# Shaping a minibinder against ribonuclease VapC

The starting design is a helical minibinder of 87 residues, modelled against ribonuclease VapC from a Chloroflexota bacterium.

Target sequence: MSQAVFVDTSAWYALADAGDTYHAPAARLMRRLLDTPRTLVVSNHVVGETYTLLRVRLGPTVATEFLQRLRGSARTRRVFVPEPWELEAEDLLAKYADQDLSYVDATTFVVMHHLAIKEALAFDHHFVVLGFVLIADFS

Starting binder: MTKQEIFEELMKRIDEFEEAYKKNGLKGDPEKWASELIALAVNFPVFYDFFSKEQQKEAKEKLLKLVEKMDKDGVLDKKEFDFLKKL

In silico complex, binder last:
Amino acid sequence: MSQAVFVDTSAWYALADAGDTYHAPAARLMRRLLDTPRTLVVSNHVVGETYTLLRVRLGPTVATEFLQRLRGSARTRRVFVPEPWELEAEDLLAKYADQDLSYVDATTFVVMHHLAIKEALAFDHHFVVLGFVLIADFS
Amino acid sequence: MTKQEIFEELMKRIDEFEEAYKKNGLKGDPEKWASELIALAVNFPVFYDFFSKEQQKEAKEKLLKLVEKMDKDGVLDKKEFDFLKKL
Repeated sequence: MSQAVFVDTSAWYALADAGDTYHAPAARLMRRLLDTPRTLVVSNHVVGETYTLLRVRLGPTVATEFLQRLRGSARTRRVFVPEPWELEAEDLLAKYADQDLSYVDATTFVVMHHLAIKEALAFDHHFVVLGFVLIADFS
Repeated sequence: MTKQEIFEELMKRIDEFEEAYKKNGLKGDPEKWASELIALAVNFPVFYDFFSKEQQKEAKEKLLKLVEKMDKDGVLDKKEFDFLKKL
């Protein structure tokens, strides 16, 4: 997946919430990605986390619309994390116990590793700490 | 990259952007300049906690000065960069 980009919860949320601090940069960065032949990748854990945040903060209509847009997107590949990769994520959390990593973050990094995805659209420095490249990087 | 290297790279890229904009900003596509600056600038809040307070102030002032200049030139809308002010 040399052209794949993982899209994190922080980016999905910022796109959906016009009042979010990162809305403007998220919108511009997504437009840049979609102007190229890039595949967007999202995991079941990121989808669940994003839906829950949207539901809580903006209500069911926005949260449901997010799911419908994902389902209709030809550019987005949804990955369902298998149990062996979940166990790897648990090992990663134990290894980096001194970091403030969430469970979803750990599953994201395991997915990115297995699929050879090096780039993410996210507003979270942990991606760089773990050796990945953010789309908003120094280009 | 170390925390110091991240700061140095950010400041280097801001300087390079500023020099390119001084040379060619009024000749180029405004949307391309605006998109390049926002992509660079978003690294400030993402890595904010890596920076010392002095580094935070230096980077923020440099970015806001550039945003103000480009807004006056009609190249971007400075409201798109309000994320810089919320820190």

Helix 2 of the binder supplies most of the interface. Its E31 forms a salt bridge with target R28, while I38, V42, P45, V46, F47 and F50 cover a largely nonpolar surface including target Y22, P25, F123, H125, V128 and V129. Binder helix 1 rests against target F138, and helix 4 reaches the region from target T21 to R28.

All structures and binding outcomes here are computational estimates, and none has been measured. Each variant carries replacements in the binder and is compared with the current lead, initially the starting design.

## 1. L10I + R13K + E80P

In helix 1, L10 and R13 lie against target F138, and R13 hydrogen-bonds to its backbone. E80, in helix 4, pairs with target R28. Predicted affinity falls sharply, and no reliable binding arrangement emerges. Proline removes a charge partner and can disrupt a helix, but the three effects cannot be separated.

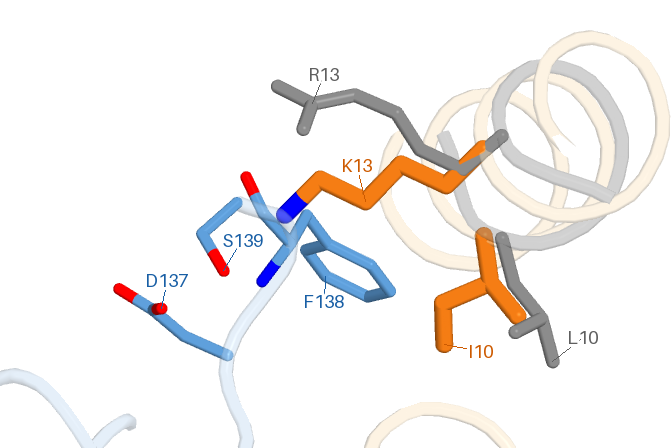
R13K and L10I laid onto the earlier pose near target D137, F138 and S139, with old side chains gray, new ones orange and target residues blue. Only one of the repeated predictions is pictured each time, with dashes for its possible hydrogen bonds; the text counts only contacts that most of the models share.

## 2. R13E + A39P + V46I

R13 contacts target F138. In helix 2, A39 grazes target L29 and A136, and V46 sits against target F123 and H125. This variant is a far poorer predicted binder, with no dependable placement. A proline in the middle of the main binding helix is a plausible cause, as is the charge reversal.

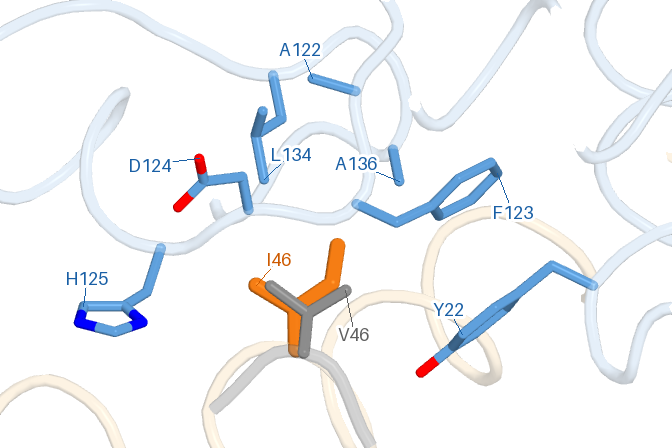
V46I among target Y22, F123, H125 and L134.

## 3. L40I + F50Y

Both sites are in helix 2: L40 brushes target F138, and F50 rests on target H125 and V129. The modelled interface improves greatly, and this becomes the current lead.

Y50 keeps the same partners, while I40 makes no lasting contact. Binder helix 1 engages more: I6 meets target V128, E9 meets target L134, and R13 forms a salt bridge with target D137. The gain may therefore come from a shift in how the binder sits.

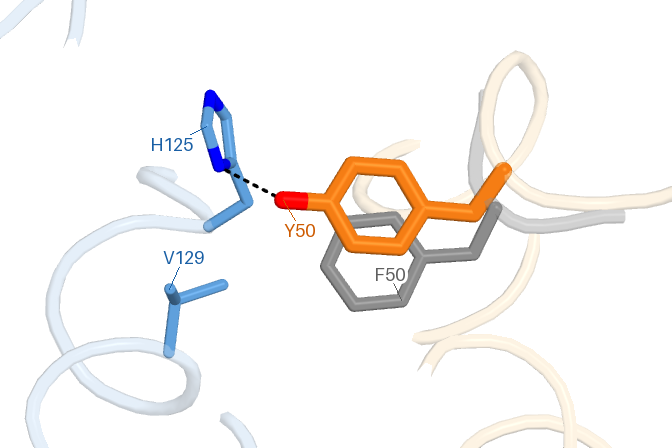
F50Y beside target H125 and V129.

## 4. A39G + D49F

A39 lightly touches target L29, R32, I135 and A136, whereas D49, later in helix 2, has no consistent partner. The pair is predicted to destabilize the complex severely. F49 finds no partner either, and binder V46 loses target Y22 and I135, although binder S35 gains a hydrogen bond to target R28. Weaker packing around V46 may contribute.

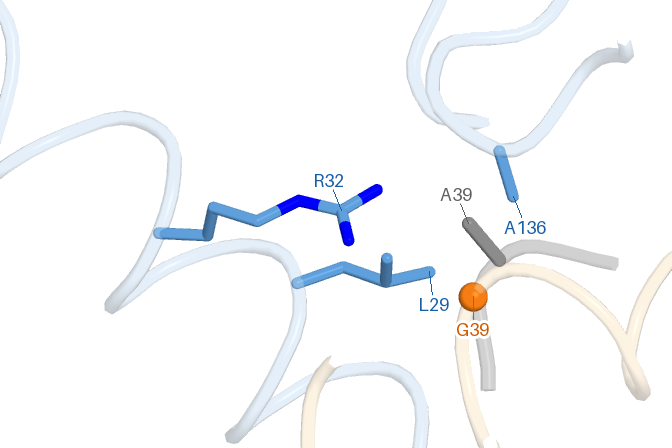
A39G near target L29, R32 and A136.

## 5. K32L

K32, early in helix 2, makes no sustained contact with the target. Predicted affinity is essentially unchanged, and the current lead stays. Leucine only skims target R32, and binder F83 loses target T21, so there seems to be little net gain in packing.

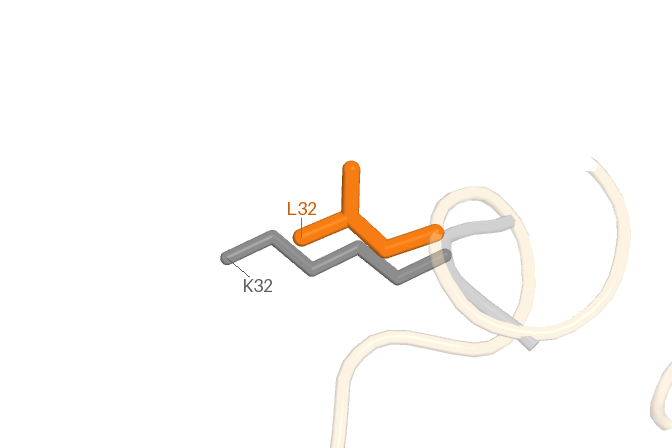
K32L, with no target residue close enough to be drawn.

## 6. D49F

Here D49, which has no regular target partner, is replaced alone. The change is expected to hurt badly, leaving the binder's position uncertain. In this background it is thus harmful without A39G, though the contacts do not explain why.

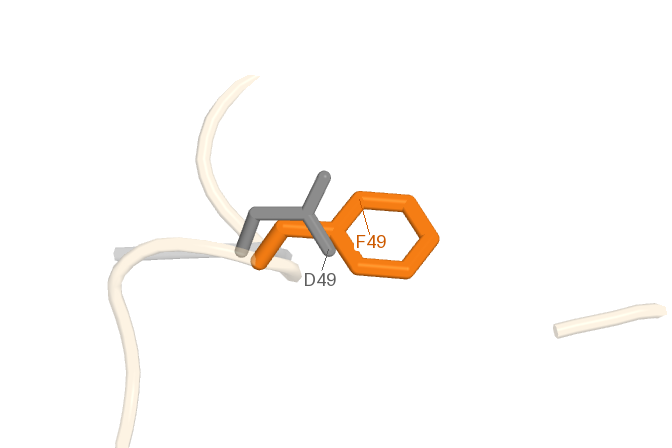
D49F laid onto the earlier pose, with no target residue close enough to be drawn.

## 7. E31D + F47T + Y50L

Along helix 2, E31 pairs with target R28 and R31, F47 covers target H125, V128 and I135, and Y50 lies on target H125 and V129. The result is a better predicted binder and becomes the current lead.

D31 forms salt bridges with target R28, R31 and R32, plus a backbone hydrogen bond with R28. T47 keeps target V128, and L50 makes only light contact. Binder M1 now forms a backbone hydrogen bond with target V129, while binder E9 and R13 lose their recent gains. Aspartate may fit the arginine cluster better, and the smaller side chains may let the binder's N-terminus approach.

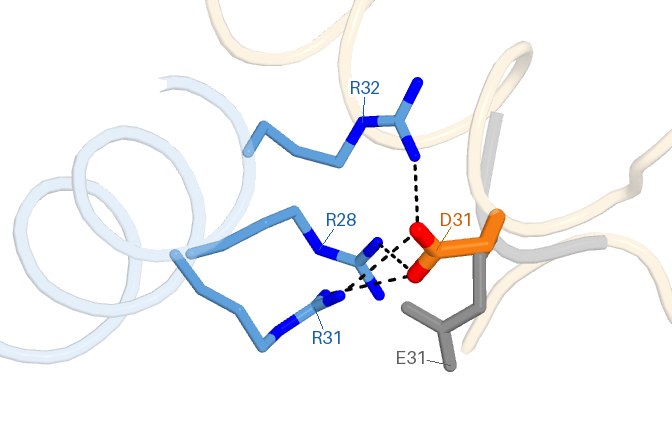
E31D beside target R28, R31 and R32.

## 8. I6Q + D31Y + V42L

I6, in helix 1, nestles against target V128 and V129. D31 engages the target's arginine cluster, and V42 meets target P25 and F123. The modelled interface deteriorates drastically, with no convincing pose. Likely costs are the lost negative charge and a polar glutamine facing the valines.

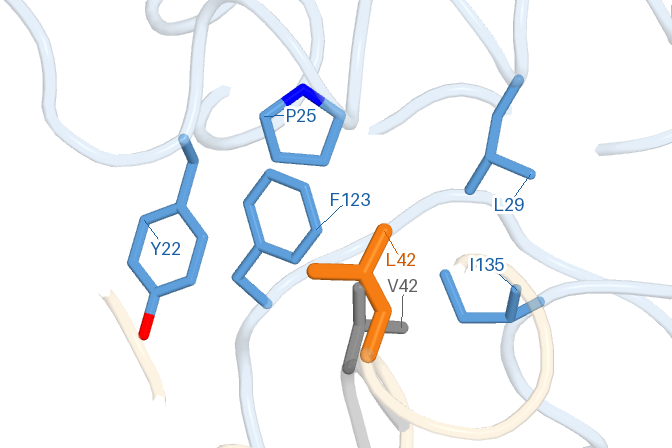
V42L among target Y22, P25, L29, F123 and I135.

## 9. M1Q + I6W

The N-terminal M1 bonds to the backbone of target V129 and lies against target G131, while I6 covers target V128 and V129. Predicted affinity falls. W6 still reaches both valines, but Q1 disengages, and binder D31 and S35 lose hydrogen bonds to target R28. The lost terminal anchor or tryptophan's bulk could be responsible.

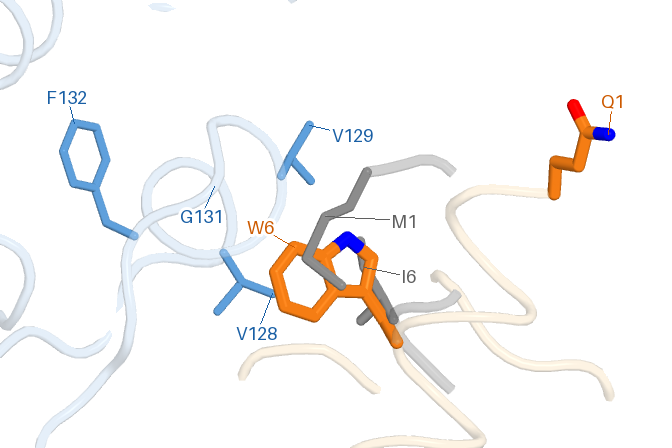
I6W and M1Q near target V128, V129, G131 and F132.

## 10. I6L + A34Q + E80R

I6 rests on the target's valine pair. A34, in helix 2, just reaches target R28, which also pairs with binder E80. These replacements are expected to hurt greatly, and the binder has no well-defined position. E80R puts a positive charge where the target presents one, so repulsion is a reasonable suspect.

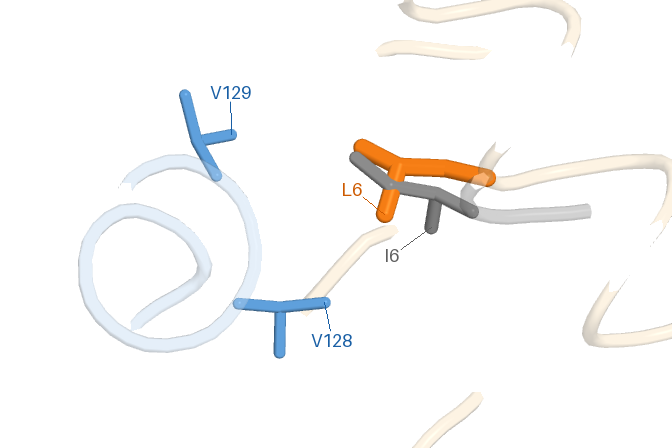
I6L beside target V128 and V129.

## 11. K32L + A39G + P45N

In the current lead's helix 2, K32 grazes target R32, A39 sits against target I135 and F138, and P45 contacts target Y22. The combination is predicted to stabilize the complex, and all three replacements are carried forward.

L32 lies against target R32, G39 makes only light contacts, and N45 hydrogen-bonds to target Y22, which binder F83 now also meets. Removing a positive charge near arginine and adding a polar partner for tyrosine may both help. K32L alone was neutral in an earlier background, and no single replacement can take the credit.

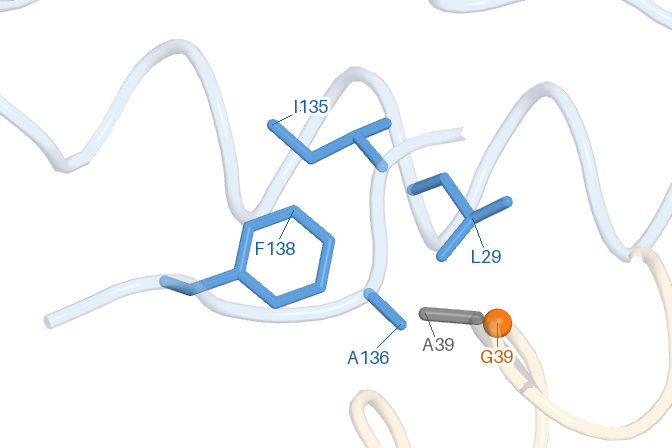
A39G near target L29, I135, A136 and F138.

## 12. M1Y + A34E + F83I

M1 holds target V129 and G131, A34 brushes target R28, and F83, in helix 4, covers target Y22 and P25. Predicted affinity drops steeply. Y1 preserves the terminal contacts and E34 adds a salt bridge to target R28, but I83 scarcely reaches the target, and binder D31 loses its backbone hydrogen bond. Lost packing at position 83 may outweigh the added charge pair.

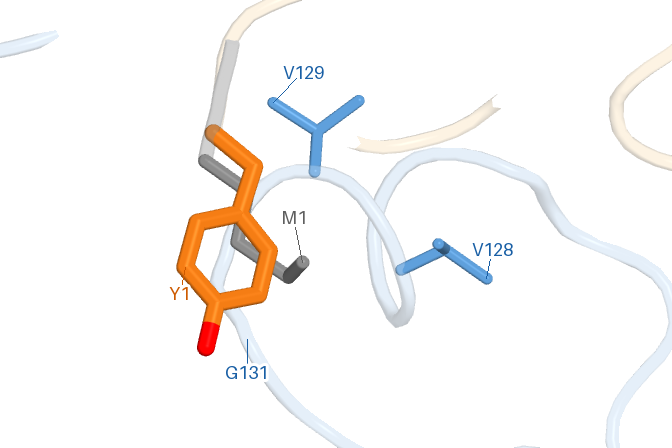
M1Y beside target V128, V129 and G131.

## 13. D31E

D31 engages target R28, R31 and R32. Lengthening it by one methylene gives a much poorer predicted binder. E31 retains only the salt bridge to target R28, and binder F83 loses target Y22. Since the charge is unchanged, this isolated replacement suggests that geometry matters: the shorter acid sits better among the arginines.

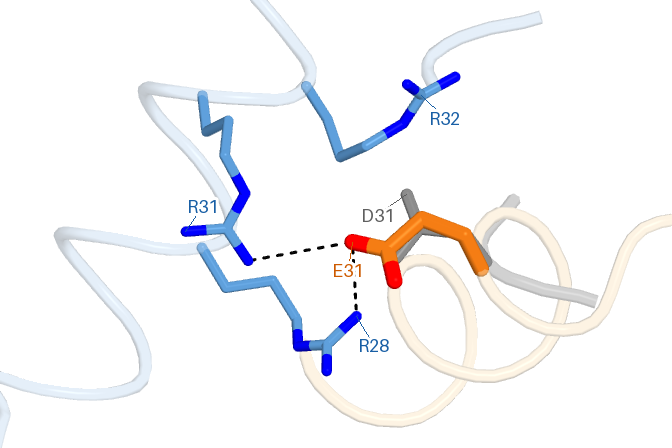
D31E beside target R28, R31 and R32.

## 14. R13M

By now R13, in helix 1, only skims target V133, L134 and A136. The modelled interface improves, making this the current lead. M13 itself just grazes target A136, but binder E36 gains contact with target F138. An uncharged side chain may suit this nonpolar stretch better than an arginine that has lost its salt bridge.

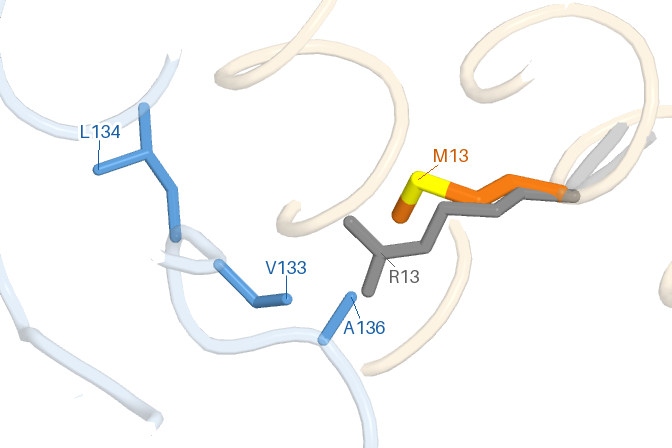
R13M near target V133, L134 and A136.

## 15. E80D

E80 reaches from helix 4 to pair with target R28. Shortening it leaves predicted affinity about level, and it is not kept. D80 preserves the salt bridge, suggesting that either acid serves here. Binder D31 loses its backbone hydrogen bond at no evident cost.

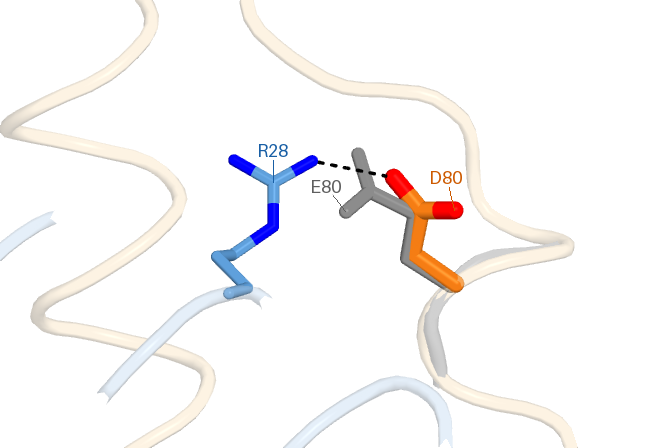
E80D beside target R28.

## 16. D49F + E80D

D49 still lacks a stable partner, and E80 pairs with target R28. The modelled interface is neither better nor worse, so the current lead stands. D80 keeps the salt bridge, while F49 settles on target H125 and binder L50 loses that contact. This exchange may explain why phenylalanine is tolerated now, unlike in variants 4 and 6.

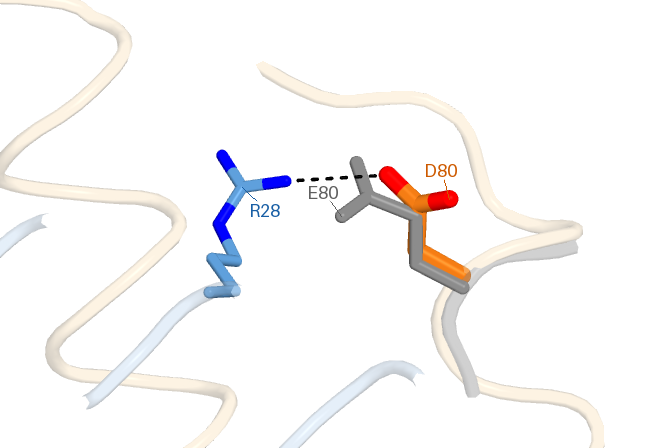
E80D with target R28.

## 17. S52T + K65A + E80D

S52, in a loop, and K65, in helix 3, make no lasting target contact, while E80 binds target R28. The set is expected neither to help nor to hurt, and is not retained. T52 and A65 remain off the interface and D80 keeps the charge pair, which probably accounts for the tie.

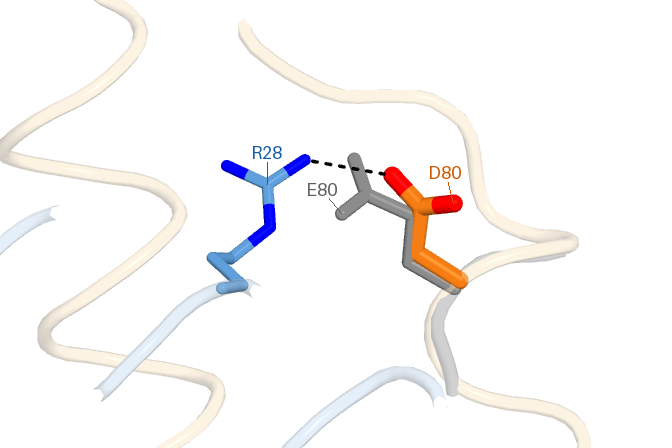
E80D next to target R28.

## 18. S35A + V42P + V46I

In helix 2, S35 hydrogen-bonds to target R28, V42 rests on target F123, and V46 is surrounded by target Y22, F123, D124, H125 and L134. The variant is predicted to destabilize the complex greatly, and no trustworthy pose results. Proline may distort the helix, or isoleucine may crowd an already snug site.

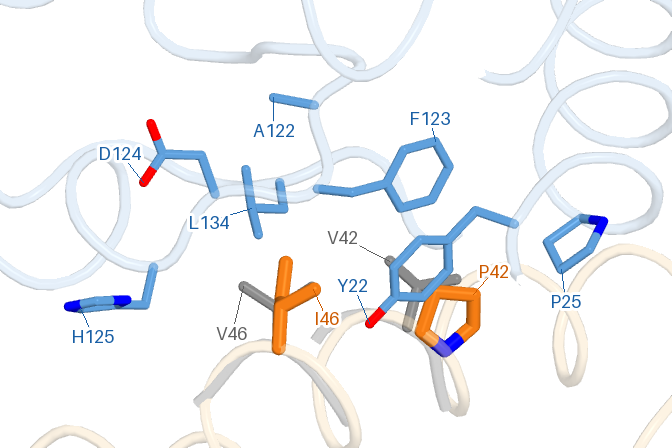
V46I and V42P near target Y22, P25, F123, H125 and L134.

## 19. S35A + V42L + F83L

S35 contacts target R28, R32 and F138, V42 meets target F123, and F83 covers target Y22 and P25. Predicted affinity holds roughly steady, and the current lead remains.

A35 gives up the hydrogen bond, and binder I38 loses target P25 and R28. However, L42 spreads onto target Y22 and P25, and L83 meets target A24 and P25, so gains and losses may cancel. This tolerance also makes S35A a less likely culprit in variant 18.

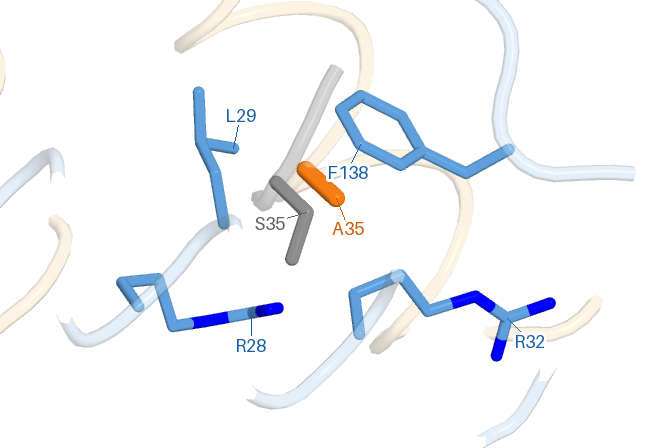
S35A near target R28, L29, R32 and F138.

## The resulting design

The best design is variant 14, carrying R13M + E31D + K32L + A39G + L40I + P45N + F47T + F50L. It is a far better predicted binder than the starting design, and its interface is modelled with confidence.

Final binder: MTKQEIFEELMKMIDEFEEAYKKNGLKGDPDLWASELIGIAVNFNVTYDLFSKEQQKEAKEKLLKLVEKMDKDGVLDKKEFDFLKKL

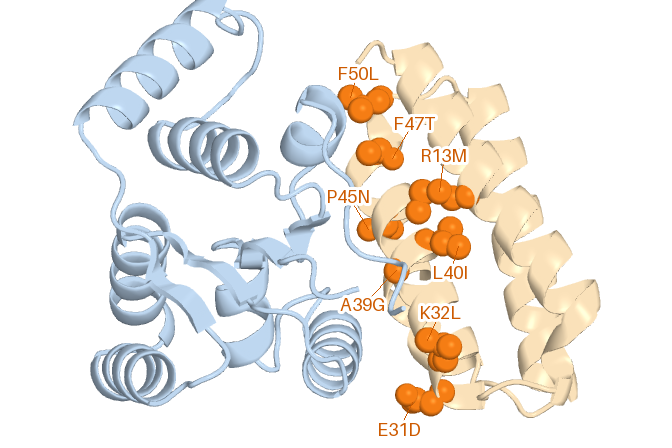
The whole final complex, with the target pale blue, the binder pale orange and side chains that differ from the start as orange spheres.

## What this target wants from a binder

The predictions favor acidic side chains facing target R28, R31 and R32. Binder position 31 prefers aspartate specifically, position 80 accepts either acid, and binder D29 adds a salt bridge to target R32.

They also favor nonpolar packing along helix 2, with I38, V42, V46 and L50 covering target P25, F123 and H125, and L32 against target R32 and F138. Polar residues complete this face: N43 bonds to the backbone of target L134, N45 bonds to target Y22, and the small T47 fits against target V128. At the edges, binder M1 and I6 hold the region from target V128 to G131, F83 covers target Y22 and P25, and methionine is preferred to arginine at binder position 13.

The predictions argue against lengthening D31, and against phenylalanine at binder position 49, which is neutral at best. They also caution against new prolines in the helices, lost or reversed negative charge near the arginines, and polar or bulky residues at position 6, although those replacements appear only in combinations.